# Fitting a nanobody to an archaeal AbrB/MazE/SpoVT protein

How do you grip a surface that is both oily and charged? This site on an archaeal AbrB/MazE/SpoVT family DNA-binding domain-containing protein mixes aromatic rings, prolines and a methionine with several acidic side chains. A binder must cover nonpolar surface without stranding polar groups away from water.

The target sequence: MVMAEQRRERRLRLRRRDEVPEGRAFMNPSTMNELGISSEIEVVIAGKKKLYFAAMPSESVPPNEVWCNTDELKTKGVADNSIATVRAKRVG

The starting nanobody, 125 residues long: QVQLVESGGGLVQTGGSLRLSCAASGRTSSIKITGWFRQAPGKEREFVSSIIIKFVVKFYANSVKGRFTISRDNAKNTVYLQMNSLKAEDTAVYYCAAGESARYVDSEEGWTGYWGQGTQVTVSS

Predicted structure:
């Protein structure tokens, strides 16, 4: 396995929340810090499906969760409480 | 019904600071988002900053990031805009807005809610 230049990542629980605007995700600031996230995130589900959101900090979000828009996740076939790998989006 | 009253505007020199306040009264329990827009003479009203109240999620226009800070005192139903490092291009009437929902947190076309009458901010050299 290639480990050089690996982005920091964690397995986090995705939550469907109506309060989250589409295209955005709410995350705990400490989790964002830990993963080096300042802007956009890549969310990988089942090792294949990749989603992208602008991450917004909120102390209200549990550190092990990522809150996403309900309708956005429904449209993409992502169930509430799905486990995903979360990491900073690569800068192009 | 919700009433919004802005205060704290005025005349300030370039590089100076001002703090705007917006007090909400009436049936405020339905308000989920609040924030600030501004309008300079002859220009369209533009987004400045907003906050989703329940989760304290803050949004800023690129032109004010790093200089302006939005905050809220939930007990007073009051939102604040701390404006630092003011520039001439910040001169505008600043409007407080509150919404029961907002389709887009950073543009007014998605807001469904209430607006204040505005407070003038003038930045001079």
């Amino acid at each position: 396995m290639v480990m050089a230049e690996q982005r920091r990542e964690r397995r986090l629980r995705l939550r469907r929340r109506d309060e989250v605007p589409e295209g955005r995700a709410f995350m705990n600031p400490s989790t964002m810090n830990e993963l080096g996230i300042s802007s956009e995130i890549e969310v990988v589900i089942a090792g294949k499906k990749k989603l992208y959101f602008a991450a917004m900090p909120s102390e209200s979000v549990p550190p092990n969760e990522v809150w996403c828009n309900t309708d956005e996740l429904k449209t993409k076939g992502v169930a509430d409480n799905s486990i995903a790998t979360v990491r900073a989006k690569r800068v192009g | 019904q919700v009433q919004l009253v802005e205060s704290g505007g005025g005349l300030v020199q370039t590089g100076g600071s001002l703090r705007l306040s917006c007090a909400a009264s009436g049936r405020t329990s339905s308000i989920k988002i609040t924030g600030w827009f501004r309008q300079a003479p002859g220009k369209e009203r533009e987004f400045v900053s907003s906050i989703i109240i329940k989760f304290v999620v803050k949004f800023y226009a690129n032109s004010v990031k790093g200089r302006f800070t939005i905050s809220r005192d939930n007990a007073k139903n009051t939102v604040y805009l701390q404006m630092n490092s003011l520039k001439a291009e910040d001169t505008a009437v600043y409007y407080c807005a509150a919404g029961e929902s907002a389709r887009y947190v950073d543009s007014e076309e998605g807001w469904t809610g209430y607006w204040g009458q505005g407070t003038q901010v003038t930045v001079s050299s």

Every structure and binding outcome here is computed, not measured. Numbering runs sequentially along each chain, without an antibody scheme. Each mutant is made from the parent, meaning the best design so far.

## Isoleucine 52 to methionine, phenylalanine 55 to asparagine

Should this mutant bind worse than the parent?

Result: Yes, it is predicted to bind far worse.

Both positions lie in the nanobody's CDR2 loop. Ile52 rests against target Pro21 and Phe26, while Phe55 touches target Glu19, Ser60 and Trp67. The mutant cannot be placed reliably. Lost nonpolar contact is a plausible cause, but neither swap can be singled out.

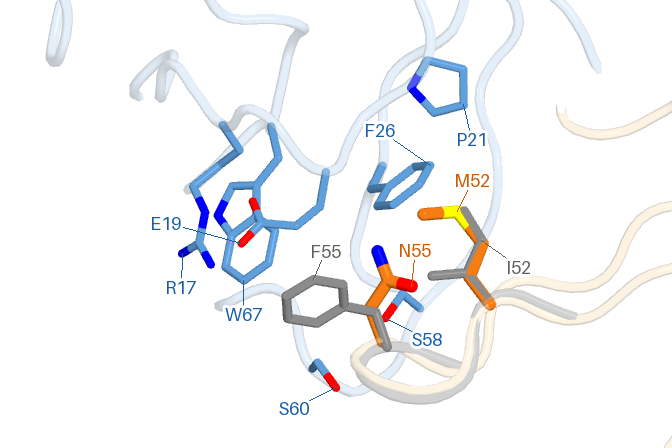
Isoleucine 52 to methionine and phenylalanine 55 to asparagine on the parent's pose, with old side chains gray, new ones orange and target residues, including Pro21, Phe26 and Trp67, blue. The close-ups each come from a single predicted structure, whose polar contacts are dashed; the discussion ignores those that don't recur across predictions.

## Phenylalanine 55 to leucine, valine 56 to tyrosine

Can we make these swaps without losing binding?

Result: No, predicted binding drops.

Leucine removes the ring beside target Trp67, and tyrosine adds bulk where binder Val56 only grazes target Pro57. No dependable pose emerges to show which matters.

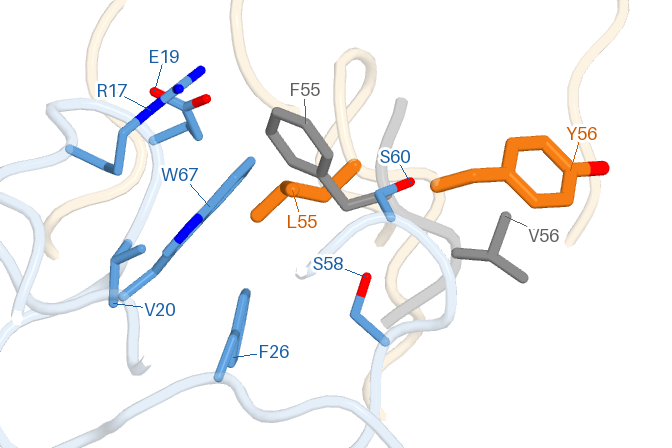
Phenylalanine 55 to leucine and valine 56 to tyrosine, with target Phe26 and Trp67.

## Phenylalanine 55 to glutamine, lysine 58 to tryptophan

Does this pair weaken or strengthen the association?

Result: It greatly weakens the predicted association.

Binder Lys58 only brushes target Met56, so trading the well-packed Phe55 for a polar amide seems the likelier cause. The mutant's pose is too uncertain to confirm that.

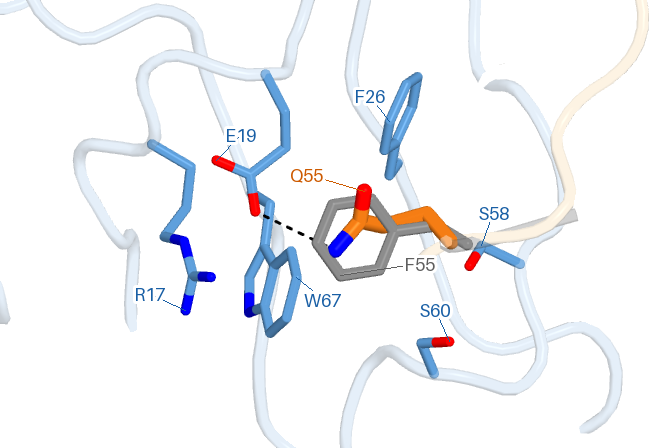
Phenylalanine 55 to glutamine, with target Glu19, Ser60 and Trp67.

## Valine 57 to tyrosine

Is this swap likely to reinforce the interaction?

Result: Yes, the predicted gain is large.

In CDR2, Val57 lies against target Phe26 and Met56. Tyrosine keeps both contacts and adds a hydrogen bond to the backbone of target Pro57. A ring tipped with a hydroxyl seems well suited to an oily patch with a polar edge.

Elsewhere, binder Lys32 meets target Asp18, and binder Ser101 and Ala102 gain hydrogen bonds to target Asn69 and Asp18, respectively. Some CDR2 contacts lapse, including Ile52's with target Phe26. This mutant becomes the parent.

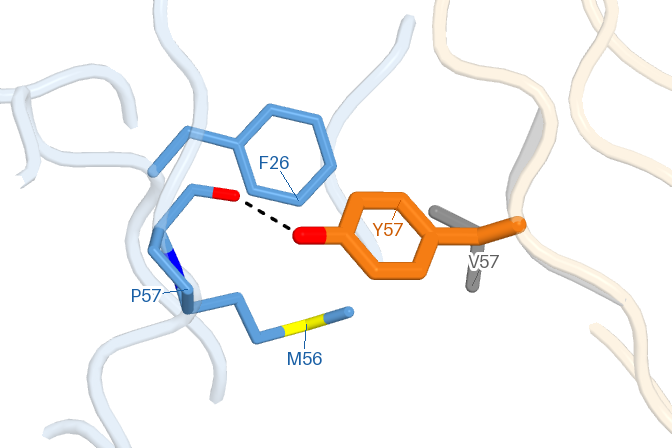
Valine 57 to tyrosine, with the old binder laid onto the new pose beside target Phe26, Met56 and Pro57.

## Alanine 102 to leucine

How does this mutant compare with the parent?

Result: It is predicted to bind far worse.

Ala102, in CDR3, bonds backbone to backbone with target Asp18 and nestles against target Glu19. Such a close approach may leave no room for leucine, though there is no trustworthy pose to check.

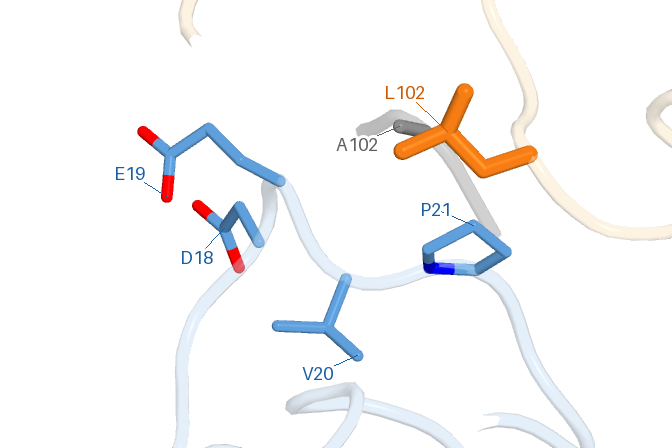
Alanine 102 to leucine, with target Asp18 and Glu19.

## Phenylalanine 55 to leucine, arginine 103 to lysine

Should we expect weaker binding from this pair?

Result: Yes, computed binding is worse than the parent's.

Arg103, in CDR3, forms a salt bridge with target Glu22 and touches target Asn69 and Asp71. Lysine loses these interactions, though it stays against Glu22 and keeps a backbone hydrogen bond there. Leu55 gives up target Glu19 and Ser60, and binder Tyr57 loses its hydrogen bond. Either swap could contribute.

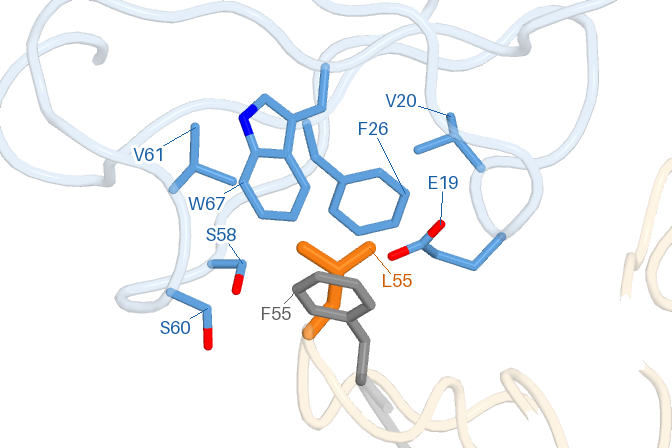
Phenylalanine 55 to leucine, with target Phe26, Ser58 and Trp67.

## Arginine 103 to lysine, aspartate 106 to glutamate

Can we order this mutant without worrying about binding?

Result: No, binding is expected to drop.

Lys103 reaches the same target residues as arginine but lacks the salt bridge to Glu22. Neither acid at binder position 106 makes lasting contact. The missing bridge is a suspect, but the paired swaps leave the cause open.

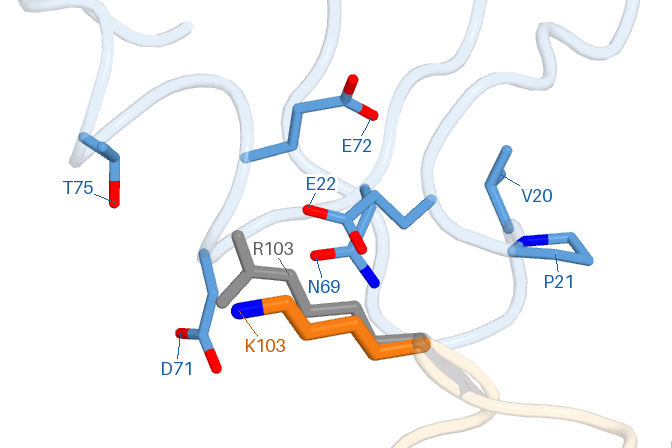
Arginine 103 to lysine, with target Glu22, Asn69 and Asp71.

## Threonine 34 to methionine, tyrosine 57 to valine

Do these swaps loosen or tighten the association?

Result: They loosen it sharply in the prediction.

Position 34, in CDR1, has no stable target contact either way. Val57 still touches target Phe26 and Met56 but loses the hydrogen bond to target Pro57. Undoing the earlier tyrosine gain probably explains the fall.

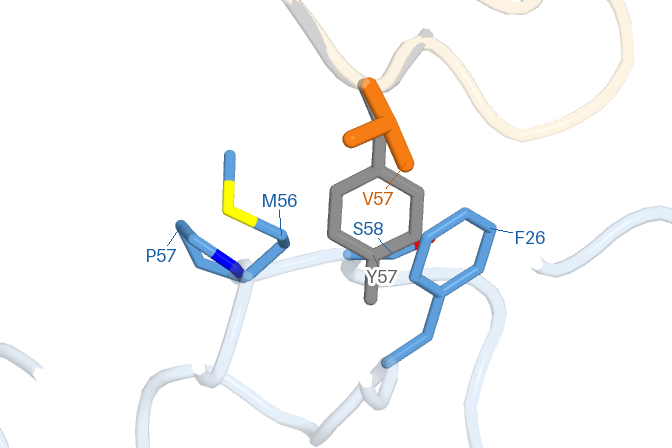
Tyrosine 57 to valine, with the old binder laid onto the new pose beside target Phe26, Met56 and Pro57.

## Phenylalanine 55 to tryptophan

Is a larger ring likely to reinforce the interaction?

Result: No, it is predicted to undermine it severely.

The parent's Phe55 sits among target Glu19, Phe26, Ser58, Ser60 and Trp67. Tryptophan may be too bulky for that space, although the mutant yields no convincing pose.

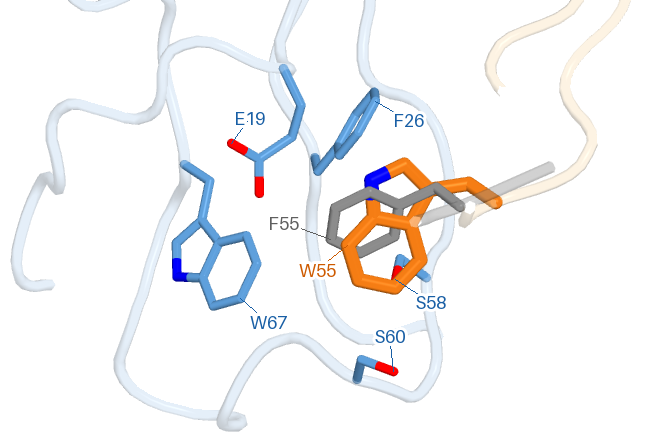
Phenylalanine 55 to tryptophan, with target Glu19, Phe26 and Trp67.

## Lysine 58 to threonine, arginine 103 to lysine

Where does this mutant stand against the parent?

Result: It is predicted to bind comparably, and the parent stays.

Binder position 58 makes no persistent contact before or after. Lys103 again loses the salt bridge to target Glu22 while keeping its backbone bond and packing. The bridge therefore looks dispensable here, and its loss alone may not explain the earlier drops.

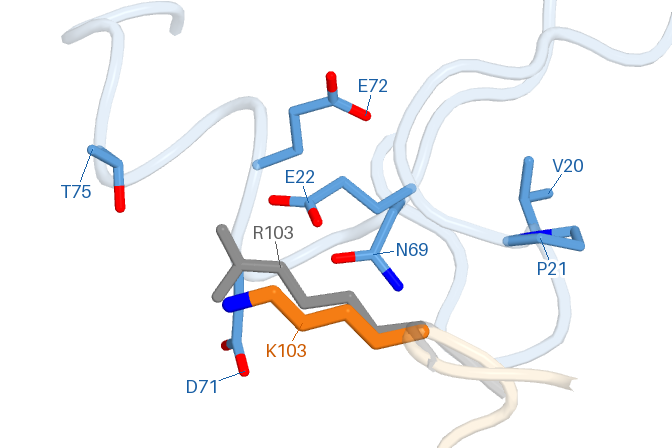
Arginine 103 to lysine, with target Glu22, Asn69 and Asp71.

## Alanine 102 to valine, arginine 103 to threonine

Should this pair bind worse than the parent?

Result: Yes, far worse by prediction.

These CDR3 positions make the backbone hydrogen bonds to target Asp18 and Glu22. Valine and threonine both branch close to the backbone and might disturb that pairing, but the mutant's placement is unresolved.

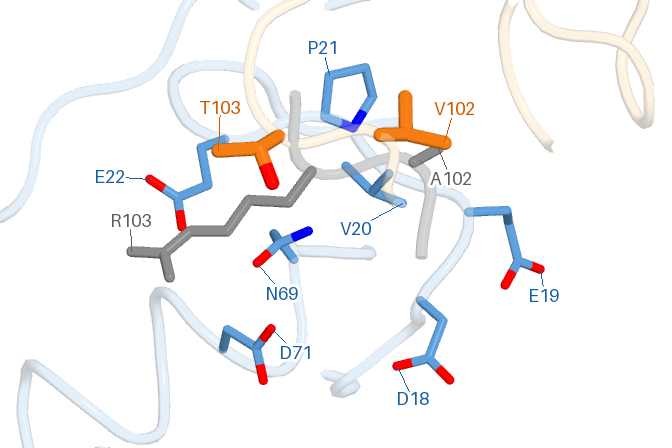
Alanine 102 to valine and arginine 103 to threonine, with target Asp18 and Glu22.

## Phenylalanine 55 to leucine

Can we make this swap alone and keep binding?

Result: No, modelled binding falls.

Leucine retains target Phe26 and Trp67 but loses Glu19, Ser58 and Ser60. This swap could thus account for the declines in both double mutants that carry it.

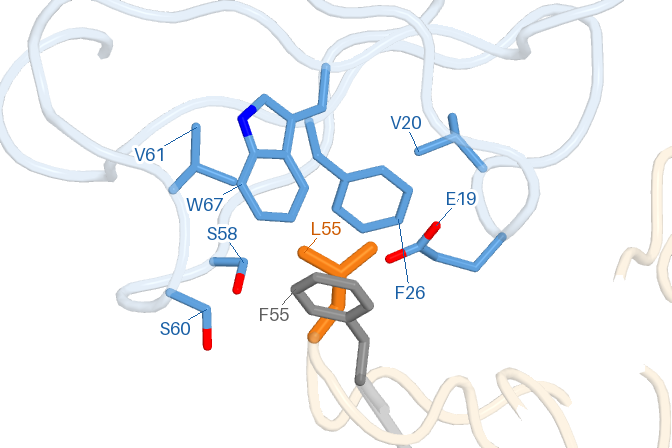
Phenylalanine 55 to leucine, with target Glu19, Phe26 and Trp67.

## Phenylalanine 55 to valine

Does valine weaken or strengthen the association?

Result: Neither, according to the prediction, so the parent stays.

Val55 touches only target Phe26, yet it holds up where leucine does not. The contacts do not explain this, but an aromatic ring is apparently not essential here.

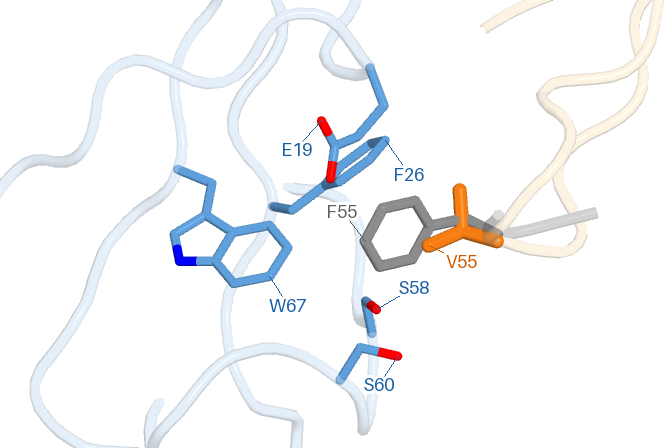
Phenylalanine 55 to valine, with target Phe26 and Trp67.

## Tyrosine 57 to threonine

Is threonine likely to reinforce the interaction?

Result: No, the predicted loss is large.

Threonine has a hydroxyl too, but probably lacks the reach to cover target Phe26 and Met56 while bonding to Pro57. No reliable pose is available to test that idea.

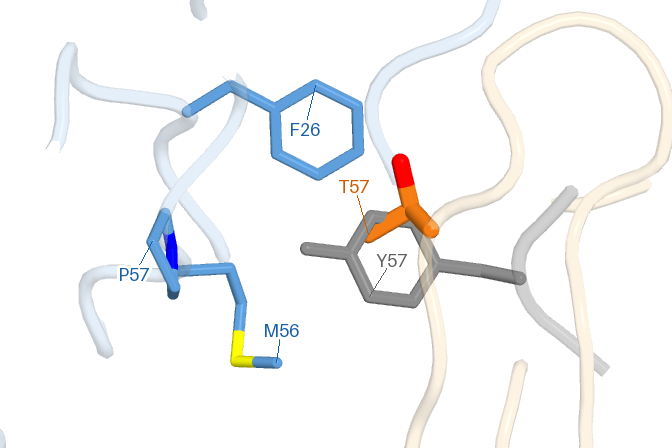
Tyrosine 57 to threonine, with target Phe26, Met56 and Pro57.

## Serine 101 to arginine

How does binding compare after this swap?

Result: It is predicted to be worse than the parent's.

This CDR3 residue trades a hydrogen bond to target Asn69 for salt bridges with target Asp18 and Asp71. That looks attractive, so the contacts offer no clear explanation. Perhaps restraining arginine and stripping away its water costs more than the bridges return.

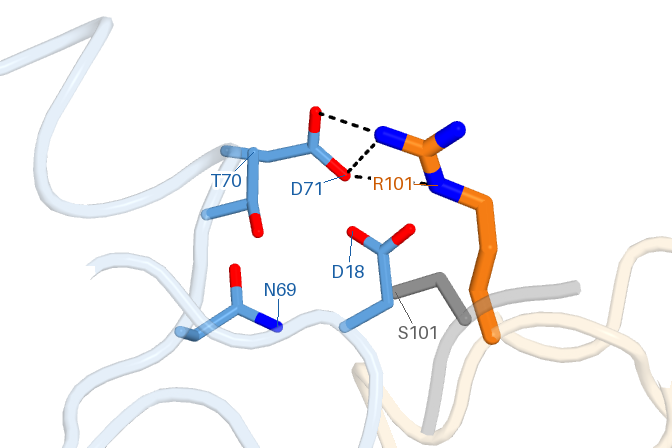
Serine 101 to arginine, with target Asp18, Asn69 and Asp71.

## Isoleucine 52 to leucine, lysine 54 to methionine

Should this mutant bind worse than the parent?

Result: No, it is predicted to bind better.

In CDR2, Leu52 keeps target Pro21 and adds Phe26. Lys54 forms a salt bridge with target Glu19 but sits near the like charge of target Arg17. Methionine removes both bridge and repulsion, stays against Glu19 and reaches target Trp67. Better nonpolar packing and less repulsion may both help, though neither swap is tested alone. Both are kept.

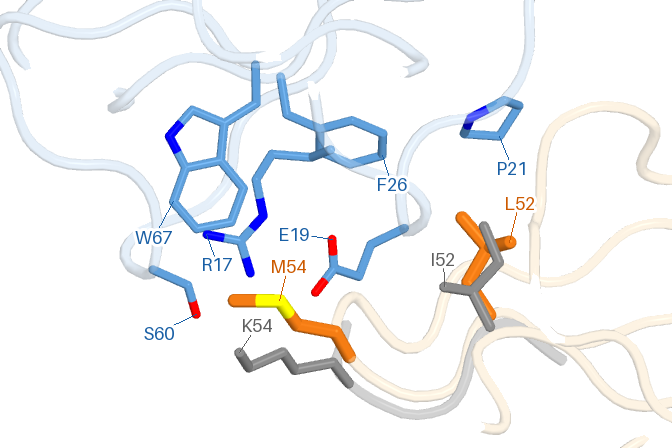
Isoleucine 52 to leucine and lysine 54 to methionine, with target Arg17, Glu19, Phe26 and Trp67.

## What this target wants

The best design carries isoleucine 52 to leucine, lysine 54 to methionine and valine 57 to tyrosine. Its interface is confidently modelled, and it is predicted to bind far better than the start.

Its sequence: QVQLVESGGGLVQTGGSLRLSCAASGRTSSIKITGWFRQAPGKEREFVSSILIMFVYKFYANSVKGRFTISRDNAKNTVYLQMNSLKAEDTAVYYCAAGESARYVDSEEGWTGYWGQGTQVTVSS

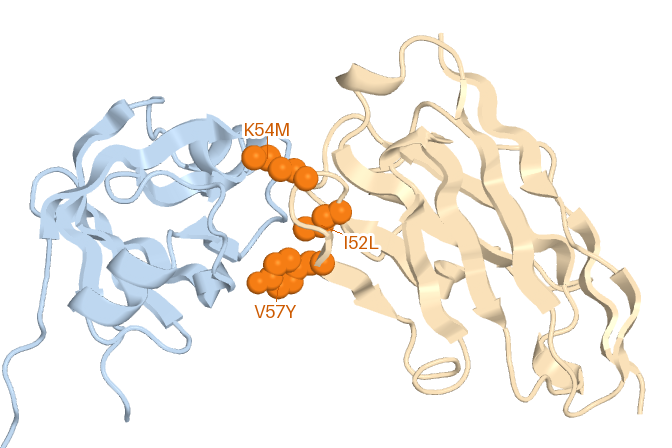
The final complex, with the target pale blue, the binder pale orange and the changed side chains as orange spheres.

The predictions favor a largely nonpolar CDR2 over target Pro21, Phe26, Met56 and Trp67. The clearest preference is for binder Tyr57, which combines packing with a hydrogen bond to the target backbone. Leu52 and Met54 help as a pair. At binder position 55, phenylalanine or valine serves, while leucine and especially tryptophan fare worse. Polar amides there also fare poorly, though they appear only in double mutants.

In CDR3, the predictions favor a small Ala102 and a long, positive residue at 103, with backbones bonded to target Asp18 and Glu22. Arginine is the safer choice, since lysine gives mixed results. Avoid enlarging binder Ala102, shortening Tyr57, or putting arginine at 101 simply because the target has acids nearby.